Designing a minibinder against a Marinobacter DUF2384 protein

The target, all or part of a DUF2384 domain-containing protein from Marinobacter: MATTIPTRTPPEPKVEHNKNVSLMAARAFFRIGKDWQCNESELTALIGVGLIQLLSLRKQVEEESITPLDRRTLIRIRCLVMLYKETAHRHGSIALARNDMRASRGGLPFMGQTPIQYMVRQGLKGIVETTRAVTGGLPDLKTPVTELFNQSEAQA

The starting binder, 67 residues long: NREKIIKKIFILRLQIMDTVQKALDKYLNNPDDEKLSEEMKKILDKKDKKFQKLVKEYDKEEKKYLQ

Here is the predicted structure of the unmutated complex.
Amino acid sequence: MATTIPTRTPPEPKVEHNKNVSLMAARAFFRIGKDWQCNESELTALIGVGLIQLLSLRKQVEEESITPLDRRTLIRIRCLVMLYKETAHRHGSIALARNDMRASRGGLPFMGQTPIQYMVRQGLKGIVETTRAVTGGLPDLKTPVTELFNQSEAQA
Amino acid sequence: NREKIIKKIFILRLQIMDTVQKALDKYLNNPDDEKLSEEMKKILDKKDKKFQKLVKEYDKEEKKYLQ
């Protein structure tokens, strides 16, 4: 019995559309990483891939020939953009914003950790929690960001 | 001079991120709207070129200062 979903004849414009969005997002991710002075270990944790995959992504961005990123990765980047914009606006300086992201915070969720430490340690959930704590909000999407966690649990 | 260029670079960084944010929000809400990504990419490419020009201008001014 064939369990494979029929091969679609995808429109070339949709493939290019998905690539364009992923390229814009990946460029932003690496710019944020540079401005926050993230090392490669921090970058892999923030984007949710291993080192080989990170190096491949960097090369894909340089060559403008990217494999589309999945929704979870795009949401990670969207949250990082929100954090970057809010801290830069708040401090008026990239260096001061970076220092804020690397300053220890008391209370939940950080409990003495820095925002970057917390995100690196806690993955996507940590990025979502950090975004809410630091900016006071989350991306306003039709499918709420928090549903990523519920969908994962329901599919178990 | 260098300080004025730095301020322009800062503002442009935020404008670039704002454009990326809008592109991601629209895509994540409606991934089938193919017109959006082409227009937004053109806008971002233009801003990226301006950013690169400003960085080169800053580096050129910094080299003059160090001599």
């Amino acid at each position: 019995m064939a369990t494979t979903i029929p091969t679609r004849t995808p429109p070339e414009p949709k493939v290019e559309h998905n690539k364009n969005v992923s390229l814009m997002a990946a460029r932003a991710f690496f710019r944020i990483g540079k401005d926050w002075q993230c090392n490669e270990s921090e970058l892999t944790a923030l984007i949710g891939v291993g080192l080989i995959q990170l190096l491949s992504l960097r090369k894909q961005v340089e060559e403008e020939s990217i494999t589309p990123l999945d929704r979870r990765t795009l949401i990670r980047i969207r949250c990082l953009v929100m954090l970057y914009k809010e801290t830069a606006h708040r401090h008026g300086s990239i260096a001061l914003a970076r220092n804020d992201m690397r300053a220890s915070r008391g209370g939940l969720p950080f409990m003495g950790q820095t925002p970057i430490q917390y995100m690196v340690r806690q993955g996507l959930k940590g990025i979502v929690e950090t975004t809410r704590a630091v900016t006071g909000g989350l991306p306003d999407l039709k499918t709420p960001v928090t549903e990523l966690f519920n969908q994962s649990e329901a599919q178990a | 001079n260098r300080e004025k260029i730095i301020k322009k670079i800062f503002i442009l960084r935020l404008q670039i991120m704002d454009t990326v944010q809008k592109a991601l929000d629209k895509y994540l809400n409606n991934p089938d709207d193919e017109k959006l990504s082409e227009e937004m990419k053109k806008i971002l490419d233009k801003k990226d070129k301006k950013f690169q020009k400003l960085v080169k201008e800053y580096d050129k001014e910094e080299k003059k200062y160090l001599q």

The site was mostly helical. It offered nonpolar side chains such as V21, M24, A28, V81, Y84 and I94, among basic ones such as K14, R31, R71, R78 and K85. The binder had two helices and laid the first along this surface, with F10, L14, M17, L24, Y27 and L28 packed against the target. Its connecting loop met target K14 and H17, and its second helix reached target M24, R27 and R31.

All structures and effects on binding here came from a prediction model and its assessment of the interface, and none was measured. Each step applied mutations to the template, meaning the best design so far. Mutations always refer to the binder.

Step 1. Q21D+M40V+D48F was a better predicted binder than the starting design. Binder Q21 had packed against target R78 and hydrogen-bonded to K85. The aspartate formed salt bridges with both, made a backbone hydrogen bond with R78 and also touched V81. A carboxylate between two basic side chains is a plausible source of the gain, although the three mutations were not separated. The other two gave up contacts: V40 only grazed target M24, where the methionine had packed, and F48 lost the aspartate's salt bridges to target R27 and R31. This variant became the template.

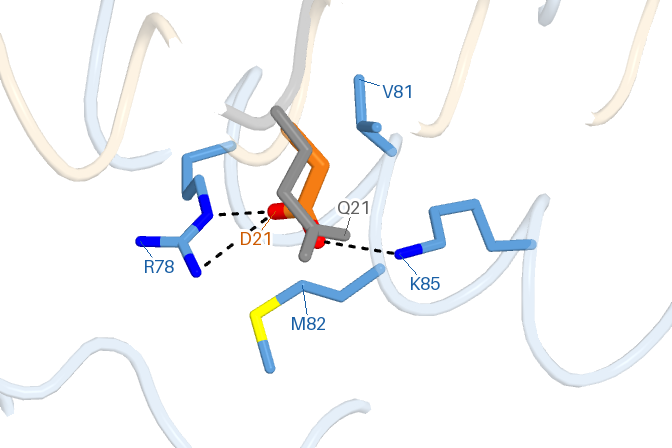
Q21D beside target R78, V81, M82 and K85, with the old side chain in gray, the new one in orange and target residues in blue. Each close-up shows one of several predicted models, with close polar atoms joined by dashes; only those that persist from model to model count as bonds in the text.

Step 2. With R13I+T19V, predicted binding was stronger. Binder R13 had formed a salt bridge with target D35, but it also lay close to the like charge of target R31. Isoleucine gave up the bridge, removed that repulsion and packed against target Y84. Position 19 had no lasting contact with the target as either threonine or valine, so position 13 was the likelier, though unproven, cause. Both mutations were carried into the template.

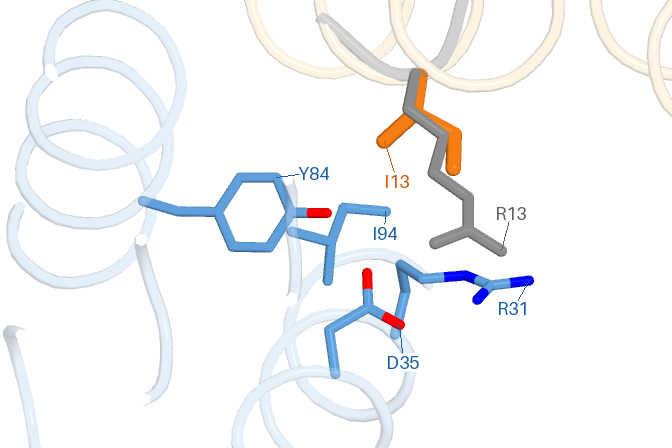
R13I with target R31, D35, Y84 and I94.

Step 3. L14M+A23T scored about level with the template. Methionine kept the leucine's packing on target A88 and H89 and reached K85 as well, while threonine lay against target M24 just as alanine had. Both positions seemed to have room for a modest change, but the added contact brought no predicted benefit. Neither mutation was kept.

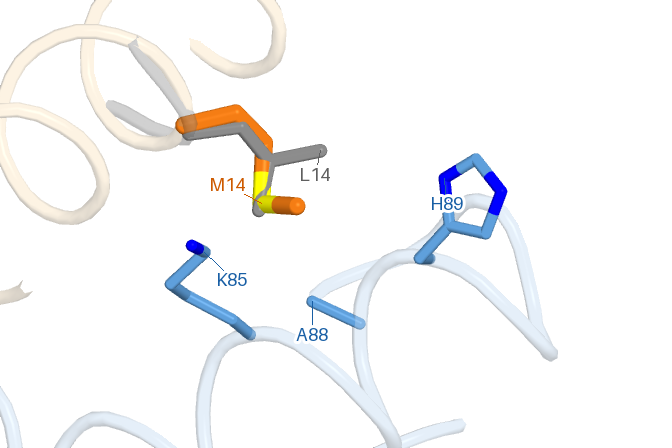
L14M with target K85, A88 and H89.

Step 4. L28E+D32Q was a far poorer predicted binder and was discarded. Binder L28 had packed against target R71, I75 and L141, with a backbone hydrogen bond to R71, and D32 had formed a salt bridge with target K14. Neither replacement held a contact, and the binder adopted a different pose. A carboxylate is ill suited to a patch formed by isoleucine, leucine and the hydrocarbon stem of an arginine, which made L28E the main suspect.

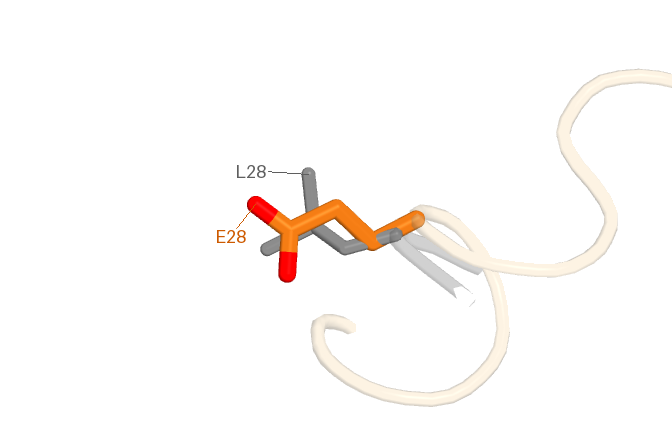
L28E, with the old binder laid onto the new pose and no target residue near enough to be drawn.

Step 5. A23T+F51Y was predicted to be harmless, but no more than that. Threonine again packed on target M24. Binder position 51, in the second helix, only brushed target R31 with either aromatic ring, so the added hydroxyl seemed to have little to act on. The template stayed as it was.

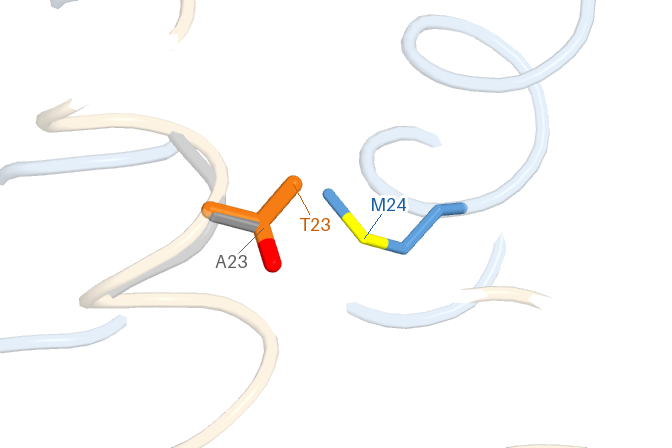
A23T next to target M24.

Step 6. V20I+D25E+D32Y left predicted binding essentially unchanged. Isoleucine kept the valine's contact with target A28 but lost the one with M24. Glutamate preserved the salt bridge to target R78 and extended to P139. Tyrosine at position 32 traded the salt bridge with target K14 for packing on P11. That bridge therefore appeared dispensable, which strengthened the case against L28E in step 4. These mutations were not retained.

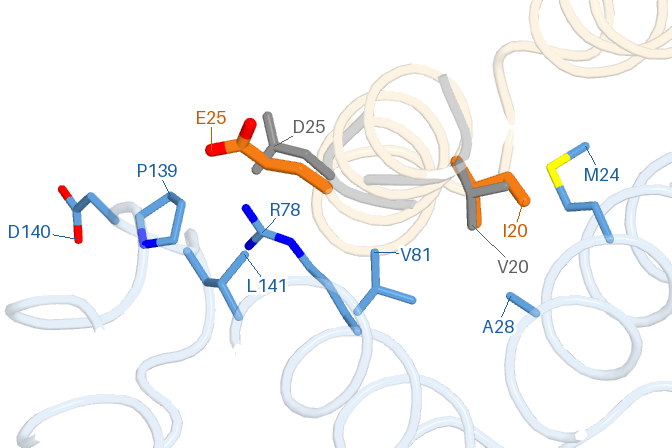
D25E and V20I among target M24, A28, R78, V81, P139, D140 and L141.

Step 7. D32S+F51Y was neither superior nor inferior by the score. Serine lost the salt bridge to target K14 and made no steady contact in its place. This time Y51 hydrogen-bonded to target R31, a bond it had lacked in step 5. The two effects might have cancelled, but the simpler reading was that both sat at the rim, where polar contacts compete with water and often add little. The template was unchanged.

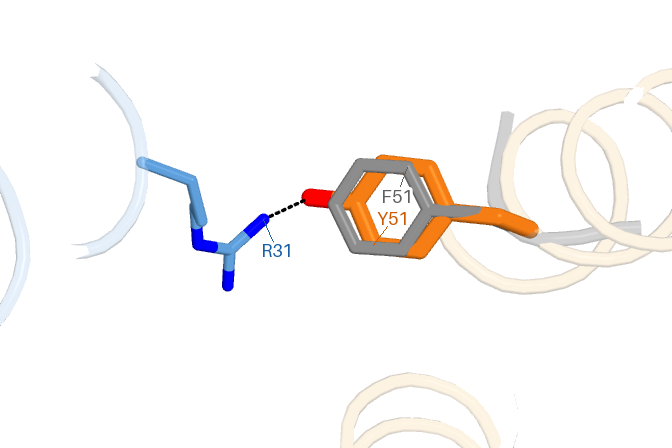
F51Y next to target R31.

Step 8. N29E+E34L scored on a par with the template. Binder N29 had hydrogen-bonded to the backbone of target D140 and packed on L141, whereas glutamate merely skimmed K142. At position 34, leucine lay against target P13, K14 and H17 as glutamate had. This suggested that the loop residue contributed through its hydrocarbon portion more than its charge. Neither mutation was adopted.

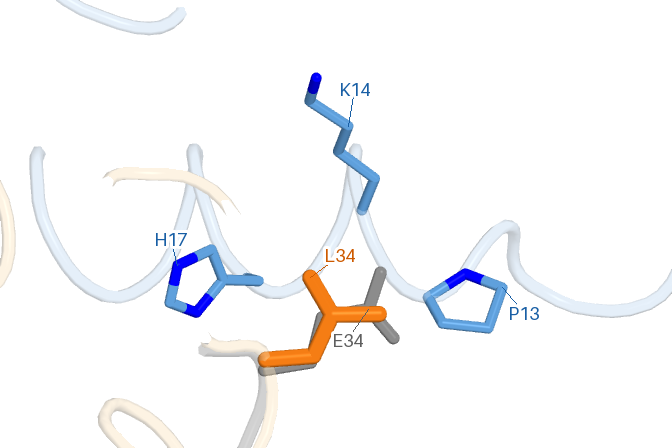
E34L with target P13, K14 and H17.

Step 9. For E34K+F51Y, predicted binding again hardly moved. Lysine reversed the charge at binder position 34, next to target K14, yet kept the packing on target P13, K14 and H17. Y51 was only in glancing contact with target R31. Acidic, nonpolar and basic residues had now all fitted at position 34, apparently because each was long enough to cover the same surface. The template remained in place.

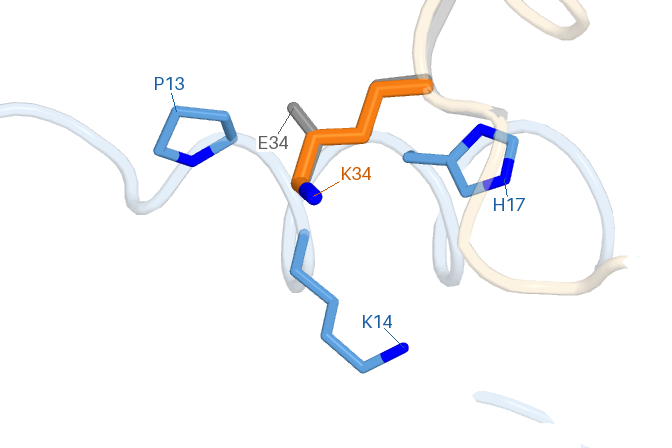
E34K with target P13, K14 and H17.

Step 10. L28R+N29E+F51K scored far below the template and was dropped. The pose shifted, and none of the new side chains held on to the target. The leucine's contacts with target R71, I75 and L141 were gone, and binder L14, D21 and E34 each lost a contact too. N29E had been tolerated in step 8 and F51 was peripheral, so L28R was the probable cause. Together with step 4, this suggested that the pocket needed a nonpolar group and accepted neither charge.

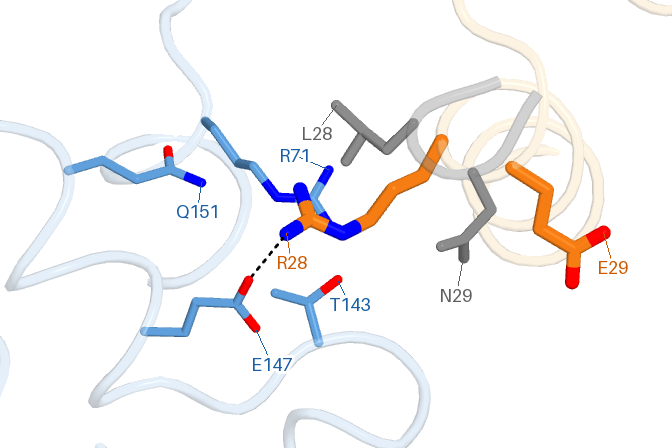
L28R and N29E with target R71, T143, E147 and Q151, the old binder laid onto the new pose.

Step 11. L14Q+M17L+P31E was about as good a predicted binder as the template. Glutamine retained target A88 but not H89. Leucine at position 17 kept the methionine's contacts with target A28, I32, V81 and Y84 and lost those with R31 and K85, so the nonpolar centre of that patch stayed covered. Binder P31 had made a backbone hydrogen bond with target H17. E31 did not, but binder D32 picked up a hydrogen bond to that histidine, perhaps compensating. Nothing was carried forward.

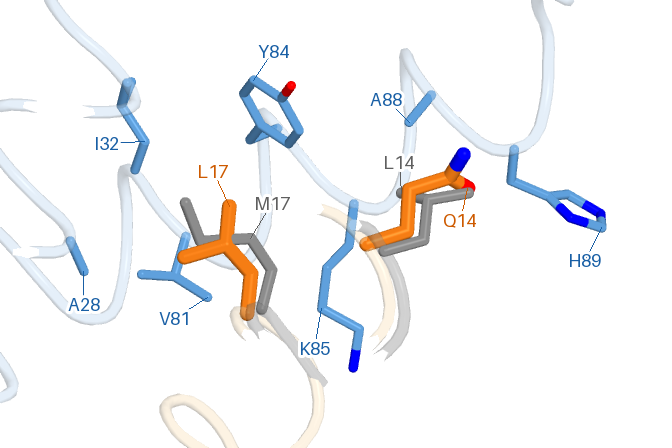
M17L and L14Q among target A28, I32, V81, Y84, K85, A88 and H89.

Step 12. D25S+D32A+S37G made no clear difference to the score. This was surprising, since it removed the salt bridges to target R78 and K14 as well as the serine's hydrogen bond and packing with target H17. The contacts did not fully explain the tolerance, though binder D21 still paired with R78 and may have made a second acid unnecessary. The template was left alone.

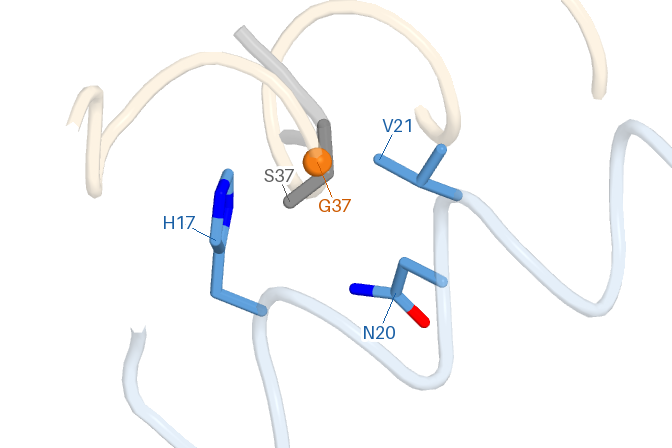
S37G with target H17, N20 and V21.

Step 13. I13F+D33T was inferior by the score and was set aside. Binder I13 had packed on target Y84, while the larger phenylalanine lay against R31 instead. Threonine at position 33 kept the backbone hydrogen bond to target H17. The loss thus probably arose at position 13, where a rigid ring seemed to fit less well than a branched aliphatic side chain.

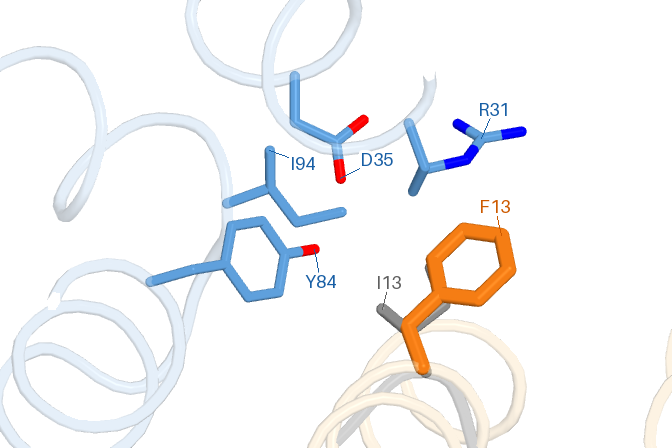
I13F with target R31, D35, Y84 and I94.

Step 14. I13A+E34D+K64E was predicted to be harmful and was not kept. Alanine scarcely reached target Y84 and I94. Aspartate, shorter than glutamate, retained target H17 but lost P13 and K14, and binder P31 lost its backbone hydrogen bond to H17. Position 64 was off the interface before and after. Either shortening could have been responsible, since both left target surface less well covered.

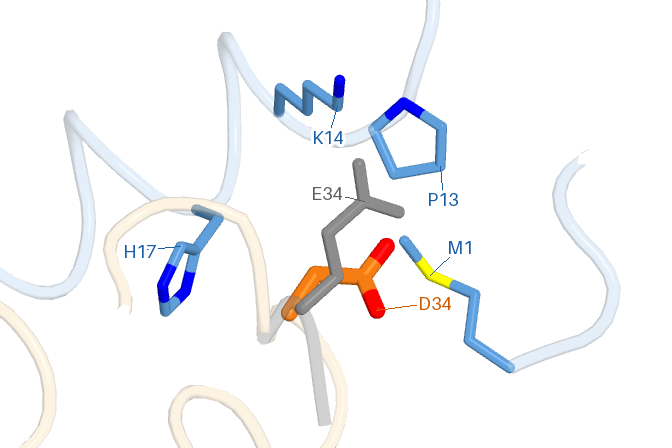
E34D with target M1, P13, K14 and H17.

Step 15. Predicted binding was weaker with F10H+Y27M. Binder F10 had spread across target A88, G92, S93 and I94, whereas the smaller, more polar histidine touched only I94. Y27 had packed on target H17, N18, V21 and L74 and hydrogen-bonded to N18, while methionine retained only H17 and V21. Both large aromatic rings seemed useful, although their shares of the loss could not be separated. The template was retained.

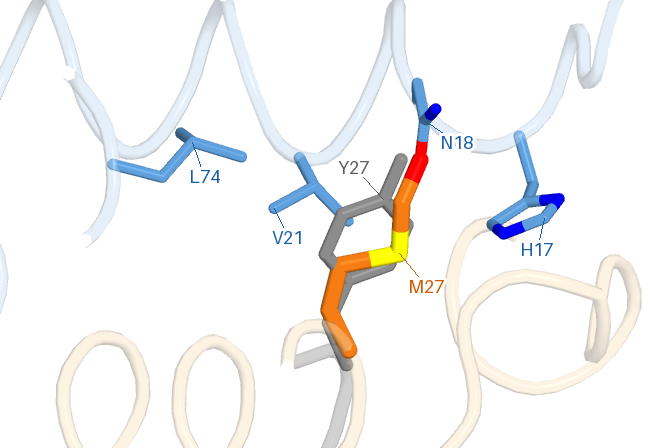
Y27M with target H17, N18, V21 and L74.

Step 16. L24K+F51M was far inferior by the score and was rejected. The model could no longer place the binder with confidence, so no new contacts could be read. Binder L24 had sat mid-interface against target M24, A25 and R78, while F51 had only grazed target R31. Lysine would put a charge into a largely nonpolar space beside an arginine, making L24K the likely cause.

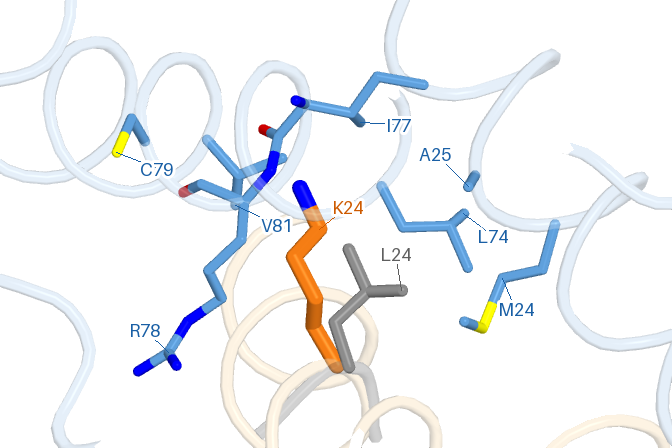
L24K laid onto the earlier design's pose, with target M24, A25, L74, I77, R78, C79 and V81.

The best design overall was the template from step 2, carrying R13I+T19V+Q21D+M40V+D48F. It was a better predicted binder than the start, and its interface was modelled with confidence.

Its sequence: NREKIIKKIFILILQIMDVVDKALDKYLNNPDDEKLSEEVKKILDKKFKKFQKLVKEYDKEEKKYLQ

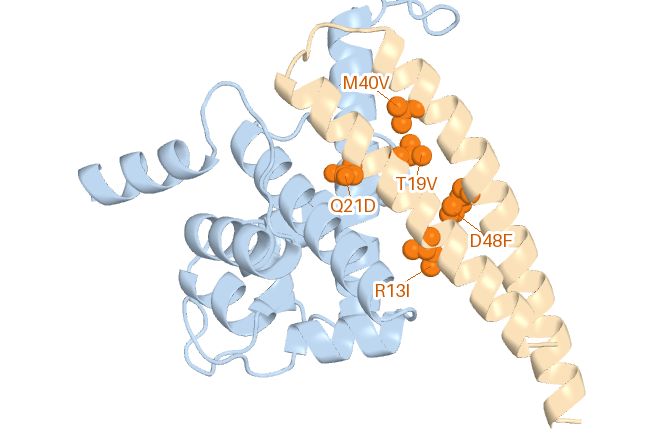
The whole final complex, with the target in pale blue, the binder in pale orange and the side chains that differ from the start as orange spheres.

The predictions favored a binder whose first helix carried the interface on a nonpolar face, though every step changed several residues and single-position lessons remain inferences. Leucines at binder positions 24 and 28 appeared most important, the first against target M24, A25 and R78 and the second against target R71, I75 and L141. Large aromatics suited positions 10 and 27. Position 17 took methionine or leucine, and position 13 did best with isoleucine against target Y84. The favored polar feature was an aspartate at binder position 21, between target R78 and K85.

At the edges, binder position 34 seemed to need length more than any particular charge, while positions 14, 23, 25, 29, 31, 32 and 37 tolerated substitution, and position 51 accepted tyrosine. The predictions argued against a charge at position 24 or 28, against arginine, phenylalanine or alanine at 13, and against shrinking the side chains at 10, 27 and 34.